# Tuning a minibinder along a strand of a nitrogen fixation protein

The binder in this example covers a surface built mostly from β-strands, with a loop and a helix at its margins. That surface belongs to a bacterial nitrogen fixation protein and mixes charged, polar and nonpolar side chains. All structures and binding outcomes here come from computation rather than experiment.

Target sequence: MKVAIASQNQRDVTGHAGRCTCFWIYSVQEGEVQGRELLEFGPGESIHDRGHEPGPGLMDCKALITQSMGPGLASRLAQRGMHAVCTEENDPEKALRAYLDGSLQPLPSSGDGGCGKH

Starting binder, 93 residues: QLFLSKLQRVKVKSIKEIKKGLYRVVFEIEKHKLIAFMKELQVDFLRRVLKELGDDLYINAEEEGDEVYIELRRKNSRRKYVIEVPKENVILQ

A model of the two together, with the target as the first chain:
């Protein structure tokens, strides 16, 4: 399966996922990380700029992990059956592990305005 | 971080299972060989990356902490793929 992590600086889990243009796409099988791909959108091509459509690369992911996202993106992820995951964790691999082992749970489909700090 | 300090053209010389679930991967670079010992699932990812990137393959490898980050990409592409390997499982010859 694939798990996306918003990472504007390519090092940390970052917030404001809808305005982020850089994501690490982790390939995971049997609880093990196989590798990752850097997905980079062009200038002015963020998810927000595209009306909250995740687009190619992100649409194949089971989940999107970030420190924050707005209600538009959270709603769109829910519509596509994708997990929306918010965390205060800065380390992408630690956040990924927490999601995989169930200690970091996805946002319920409540539609109550996204998640994480704004 | 002095493992490979810049992006270099590479050929994958061999991928060989040396014992159950453990593979010896040899990256041939002009003056060097980078040898990485990978688990089967990482080799599966590597084979998909090689199919995607084709003949125009470039490598970089950077050490951070106890890990080596092996980056693969085309020369002028922003799309890159990374495999993380414990430092003790990587040899530069």

In the starting model, the binder's sixth strand pairs with the target, Lys80 and Val82 forming backbone hydrogen bonds with target Leu38 and Arg36, respectively. The binder's first helix lies alongside, near target Gln34. Each mutant is made from, and compared with, the best design so far, called the incumbent.

## Mutant 1: Q8E and R48K

Two edits are made to the binder, Q8E and R48K, and the predicted outcome for binding is essentially no change. Loop position 8 has no lasting contact with the target as either residue. Arg48, in the first helix, hydrogen-bonds to target Gln34, whereas the shorter lysine does not, so this bond appears dispensable. The starting design remains the incumbent.

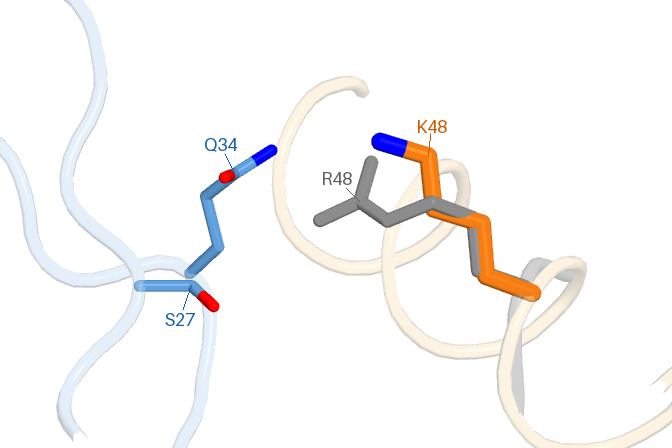
R48K near target Ser27 and Gln34, with the old side chain gray, the new one orange and target residues blue. Throughout, dashed lines are the polar contacts of just the one model drawn; the text follows the consensus of the predictions, so the two can differ.

## Mutant 2: L41G

The edit is L41G, and the modelled hold on the target is tighter. Leu41, in the first helix, rests against target Gln29 and hydrogen-bonds through its backbone to Gln34. Glycine only grazes both, and the backbone of neighbouring binder Gln42 now bonds to Gln34. Removing a bulky hydrophobic group may let the helix settle better against this polar patch. The mutant becomes the incumbent.

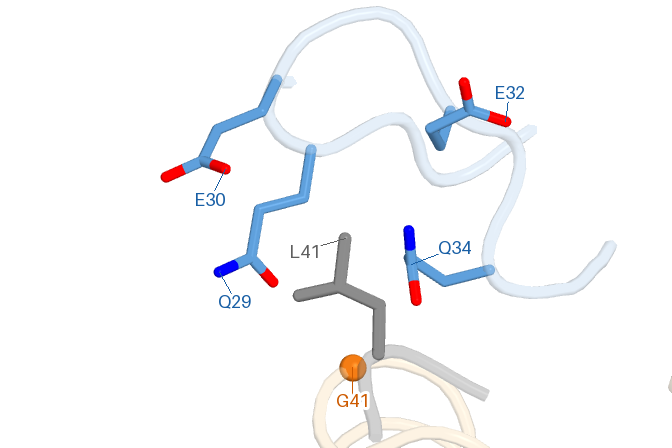
L41G with target Gln29, Glu30, Glu32 and Gln34.

## Mutant 3: Q42N

Introduced into the binder, Q42N gives a predicted affinity that is conserved. Gln42 lies against target Gln34 and bonds to it through its own backbone. The shorter asparagine instead hydrogen-bonds to the backbone of Gln34, while binder Arg48 regains its bond to that residue. The exchange seems an even one, and Gln42 stays.

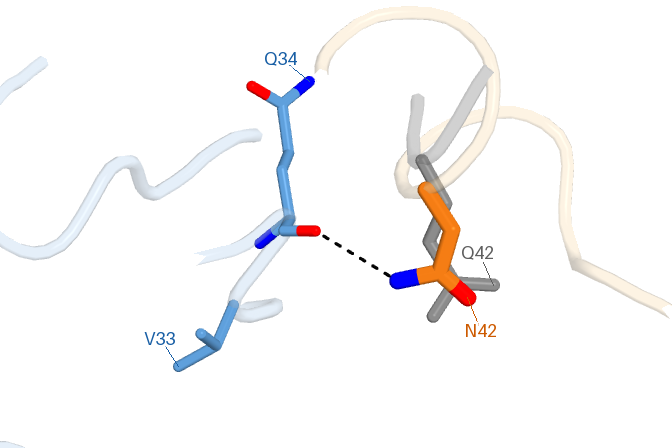
Q42N beside target Val33 and Gln34.

## Mutant 4: Q42M

The same position receives Q42M, with no appreciable change in computed binding. Methionine preserves both the packing against target Gln34 and the backbone hydrogen bond. Neither requires a side-chain amide, which may explain why a flexible nonpolar residue serves equally well. The incumbent stands.

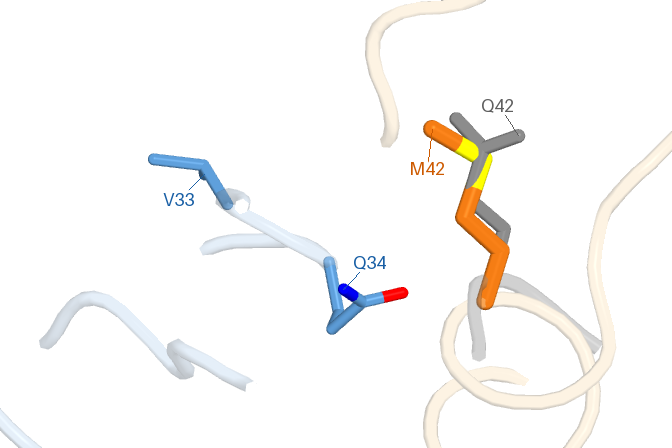
Q42M beside target Val33 and Gln34.

## Mutant 5: Y69A

With Y69A, the binder is expected to grip the target more tightly. Tyr69, in the fifth strand, leans on target Arg36, while alanine has no persistent contact. The lost contact does not itself explain a gain, but the ring may have crowded the arginine or limited its access to acidic partners. Ala69 joins Gly41 in the incumbent.

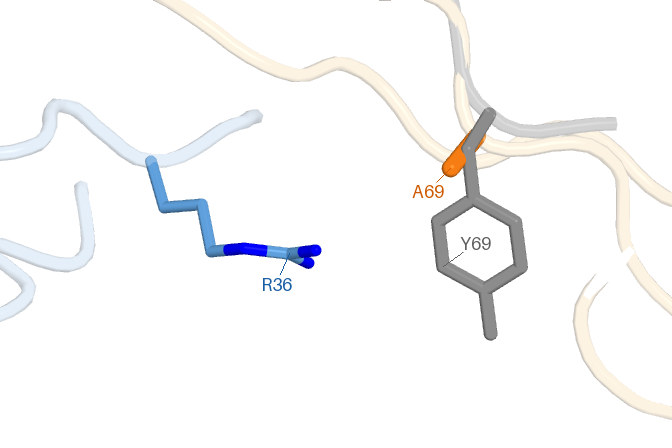
Y69A near target Arg36.

## Mutant 6: Q42H and Y81M

Together, Q42H and Y81M compromise the predicted affinity. His42 still touches target Gln34 but lacks the backbone hydrogen bond. Met81, in the pairing strand, lies against target Glu37 as tyrosine does. Binder Glu52 also comes close to Glu37, a potentially repulsive meeting of negative charges. The cost cannot be assigned to either edit alone, and neither is kept.

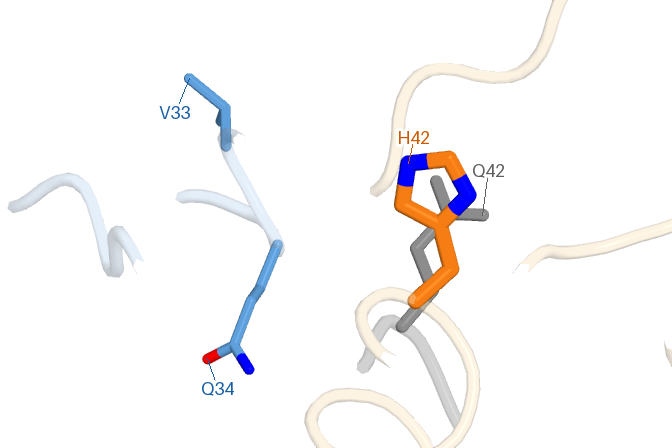
Q42H beside target Val33 and Gln34.

## Mutant 7: E64M

The fourth strand receives E64M, and computed binding is about the same. Glu64 only brushes target Arg36 in this incumbent, and methionine makes no regular contact. The charge being removed is scarcely engaged, so there is presumably little to lose. Glu64 is retained.

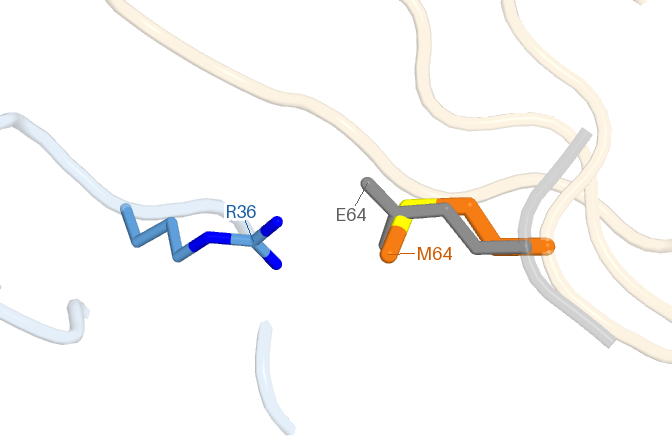
E64M near target Arg36.

## Mutant 8: R79L and V82D

The edits are R79L and V82D, and the modelled hold is far looser. Leucine at loop position 79 gives up arginine's salt bridge to target Glu37 and hardly reaches that residue. Asp82 keeps valine's backbone pairing and its contacts with target Trp24 and Arg36, and adds a salt bridge to Arg36.

However, it also puts a carboxylate against the tryptophan ring, where shedding water is likely to be costly. The lost bridge, the misplaced charge or both could be responsible. The incumbent is unchanged.

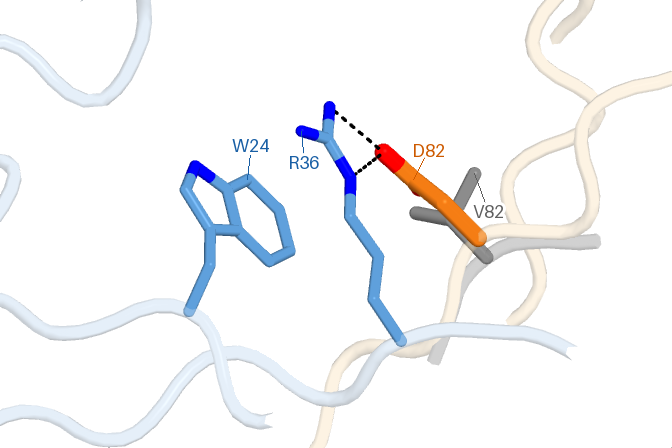
V82D with target Trp24 and Arg36.

## Mutant 9: R79K and E84D

Introduced together, R79K and E84D improve the predicted affinity. Lys79 maintains the salt bridge to target Glu37 and also lies against that residue. Asp84, in the sixth strand, bridges to target Arg36 and sits near the like charge of Glu93, as Glu84 does in the incumbent.

Elsewhere, binder Arg48 bonds to target Gln34, Gln42 loses its backbone bond, and Glu67 approaches target Glu93. Both edits preserve charge while trimming the side chain, so a closer fit is plausible, though their contributions cannot be separated. This mutant becomes the incumbent.

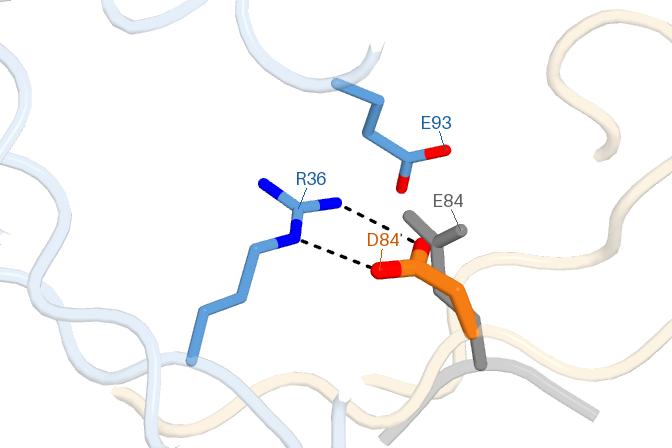
E84D with target Arg36 and Glu93.

## Mutant 10: D84Y

The next edit is D84Y, and the predicted outcome is a steep decline. Tyrosine touches and hydrogen-bonds to both target Arg36 and Glu93, but cannot replace aspartate's salt bridge. Binder Glu64 also loses the bridge it makes to Arg36 in the incumbent, and the bond to target Gln34 passes from Arg48 to Gln42. Pairing the arginine's charge apparently matters more than relieving repulsion from Glu93, and the ring's bulk may add to the cost. Asp84 stays.

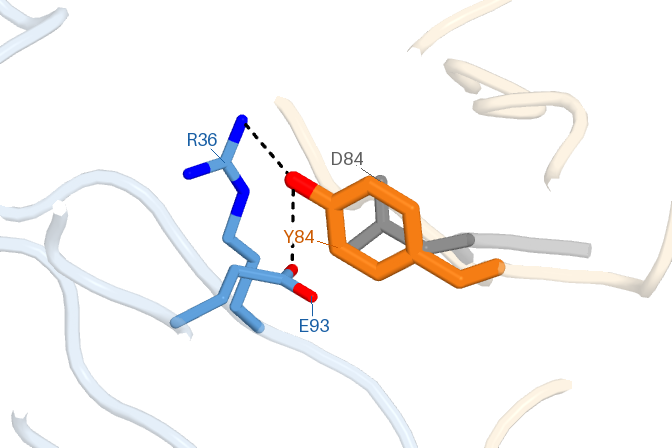
D84Y with target Arg36 and Glu93.

## Mutant 11: F45K

With F45K, the computed hold on the target is much looser. Phe45 extends from the first helix across target Ser27, Gln34, Gly35 and Arg36. Lysine hydrogen-bonds to Ser27 and touches Gln34 but leaves Gly35 and Arg36, and binder Arg48 loses its bond. Because glycine has no side chain, Gly35 probably offers a flat spot that a ring covers well and a slender charged chain does not. Phe45 is retained.

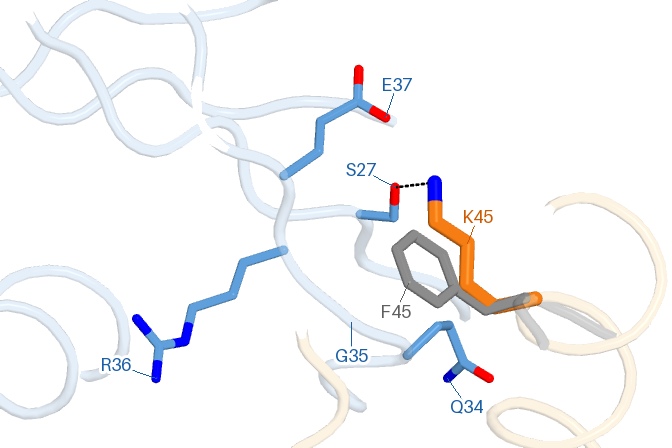
F45K with target Ser27 and Gln34 through Glu37.

## Mutant 12: F45Y and A69G

The pair F45Y and A69G leaves the expected affinity about where it was. Tyr45 still covers target Ser27, Gln34 and Gly35, and hydrogen-bonds to the backbone of Arg36. Gly69 loses alanine's now faint contact with Arg36. Binder Gln42 again replaces Arg48 in bonding to Gln34, and the Glu64 bridge disappears. The result fits a need for a ring at 45 and little bulk at 69, although opposing effects could cancel. Neither edit is adopted.

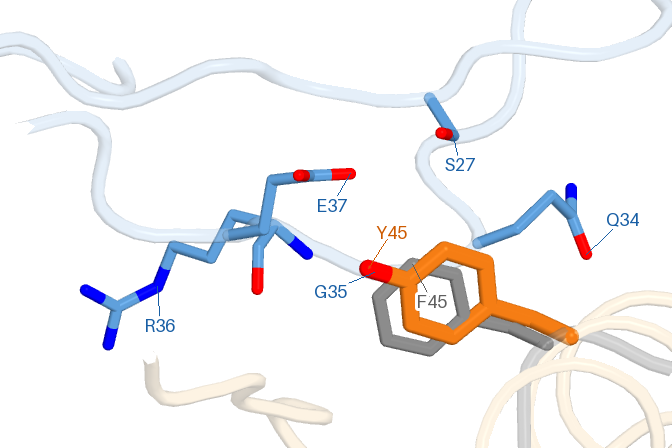
F45Y with target Ser27 and Gln34 through Glu37.

## Mutant 13: E64D

The binder receives E64D, and predicted binding shows no real change. Aspartate, shorter by a methylene group, fails to sustain the salt bridge from Glu64 to target Arg36. That bridge therefore seems secondary, perhaps because binder Asp84 already pairs with the arginine. The incumbent stands.

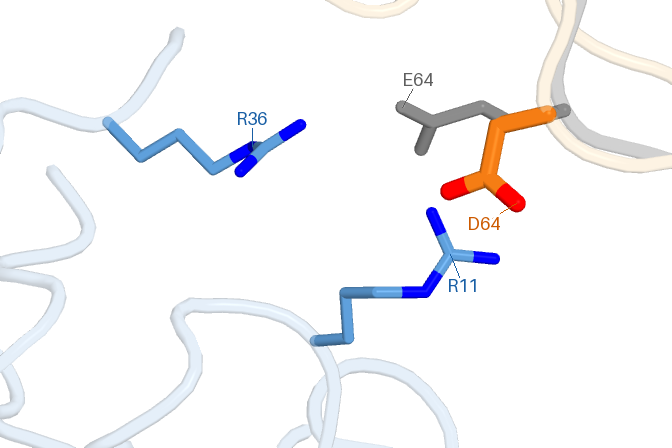
E64D with target Arg11 and Arg36.

## Mutant 14: E67L

The edit is E67L, and the modelled hold is neither tighter nor looser. Glu67, in the fifth strand, lies near the like charge of target Glu93, while leucine makes a nonpolar contact with it. Any repulsion may be mild enough that removing it brings little. Glu67 remains.

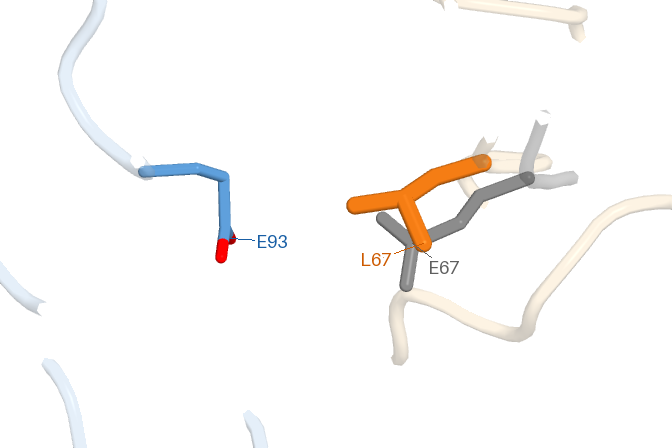
E67L beside target Glu93.

## Mutant 15: I83L

Introduced into the pairing strand, I83L conserves the computed affinity. Both isomers make only glancing contact with target Gln34. Consecutive side chains in a strand point in opposite directions, so this one probably faces away from the surface engaged by binder Val82 and Asp84. The edit is not carried forward.

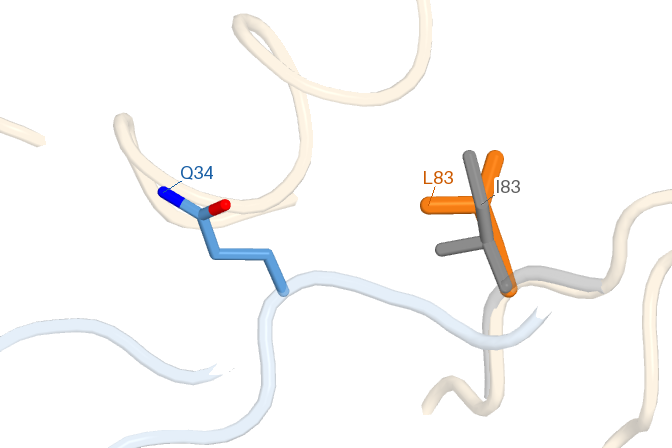
I83L near target Gln34.

## Mutant 16: A69F

The edit A69F is made, and the predicted outcome is a decline. Phenylalanine, like alanine, only skims target Arg36, and binder Glu64 loses its salt bridge. That loss is unlikely to be the whole explanation, since E64D removes the bridge without penalty. Both tyrosine and phenylalanine fare worse here than alanine, suggesting that a ring hinders the fit around the arginine. Ala69 stays.

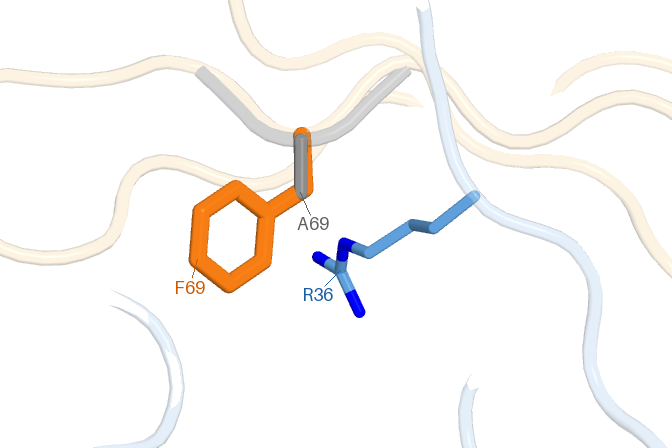
A69F near target Arg36.

## The best design

The best design is mutant 9, which carries L41G, Y69A, R79K and E84D. It is predicted to bind far better than the starting design, and its interface is modelled with confidence.

Final sequence: QLFLSKLQRVKVKSIKEIKKGLYRVVFEIEKHKLIAFMKEGQVDFLRRVLKELGDDLYINAEEEGDEVAIELRRKNSRKKYVIDVPKENVILQ

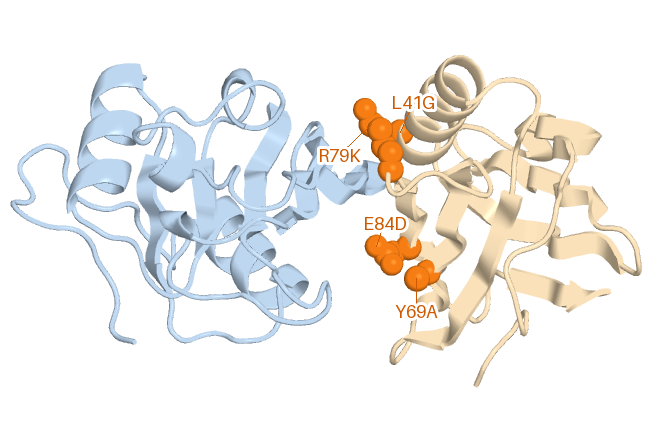
The final complex, with the target pale blue, the binder pale orange and side chains that differ from the start as orange spheres.

## What this target wants

The predictions favor a binder strand that pairs with target Arg36 and Leu38, with binder Lys80 and Val82 lying against Trp24. They favor an aromatic ring at binder position 45, spread over target Ser27 and Gln34 to Arg36, and an acid at 84 to meet Arg36. A positive residue at 79 facing target Glu37 and a nonpolar residue at 82 also appear preferable, although the evidence comes from paired edits. Binder Lys39 and Arg78 add salt bridges to target Glu32 and Glu40, whose importance is untested.

Small residues are favored at binder positions 41 and 69, while 48, 64, 67 and 83 tolerate the substitutions tried, and 42 accepts asparagine or methionine. The models argue against rings at 69 or 84, lysine at 45, and the combinations R79L with V82D and Q42H with Y81M. On this surface, they favor room and an acidic partner for Arg36 over simply adding contacts.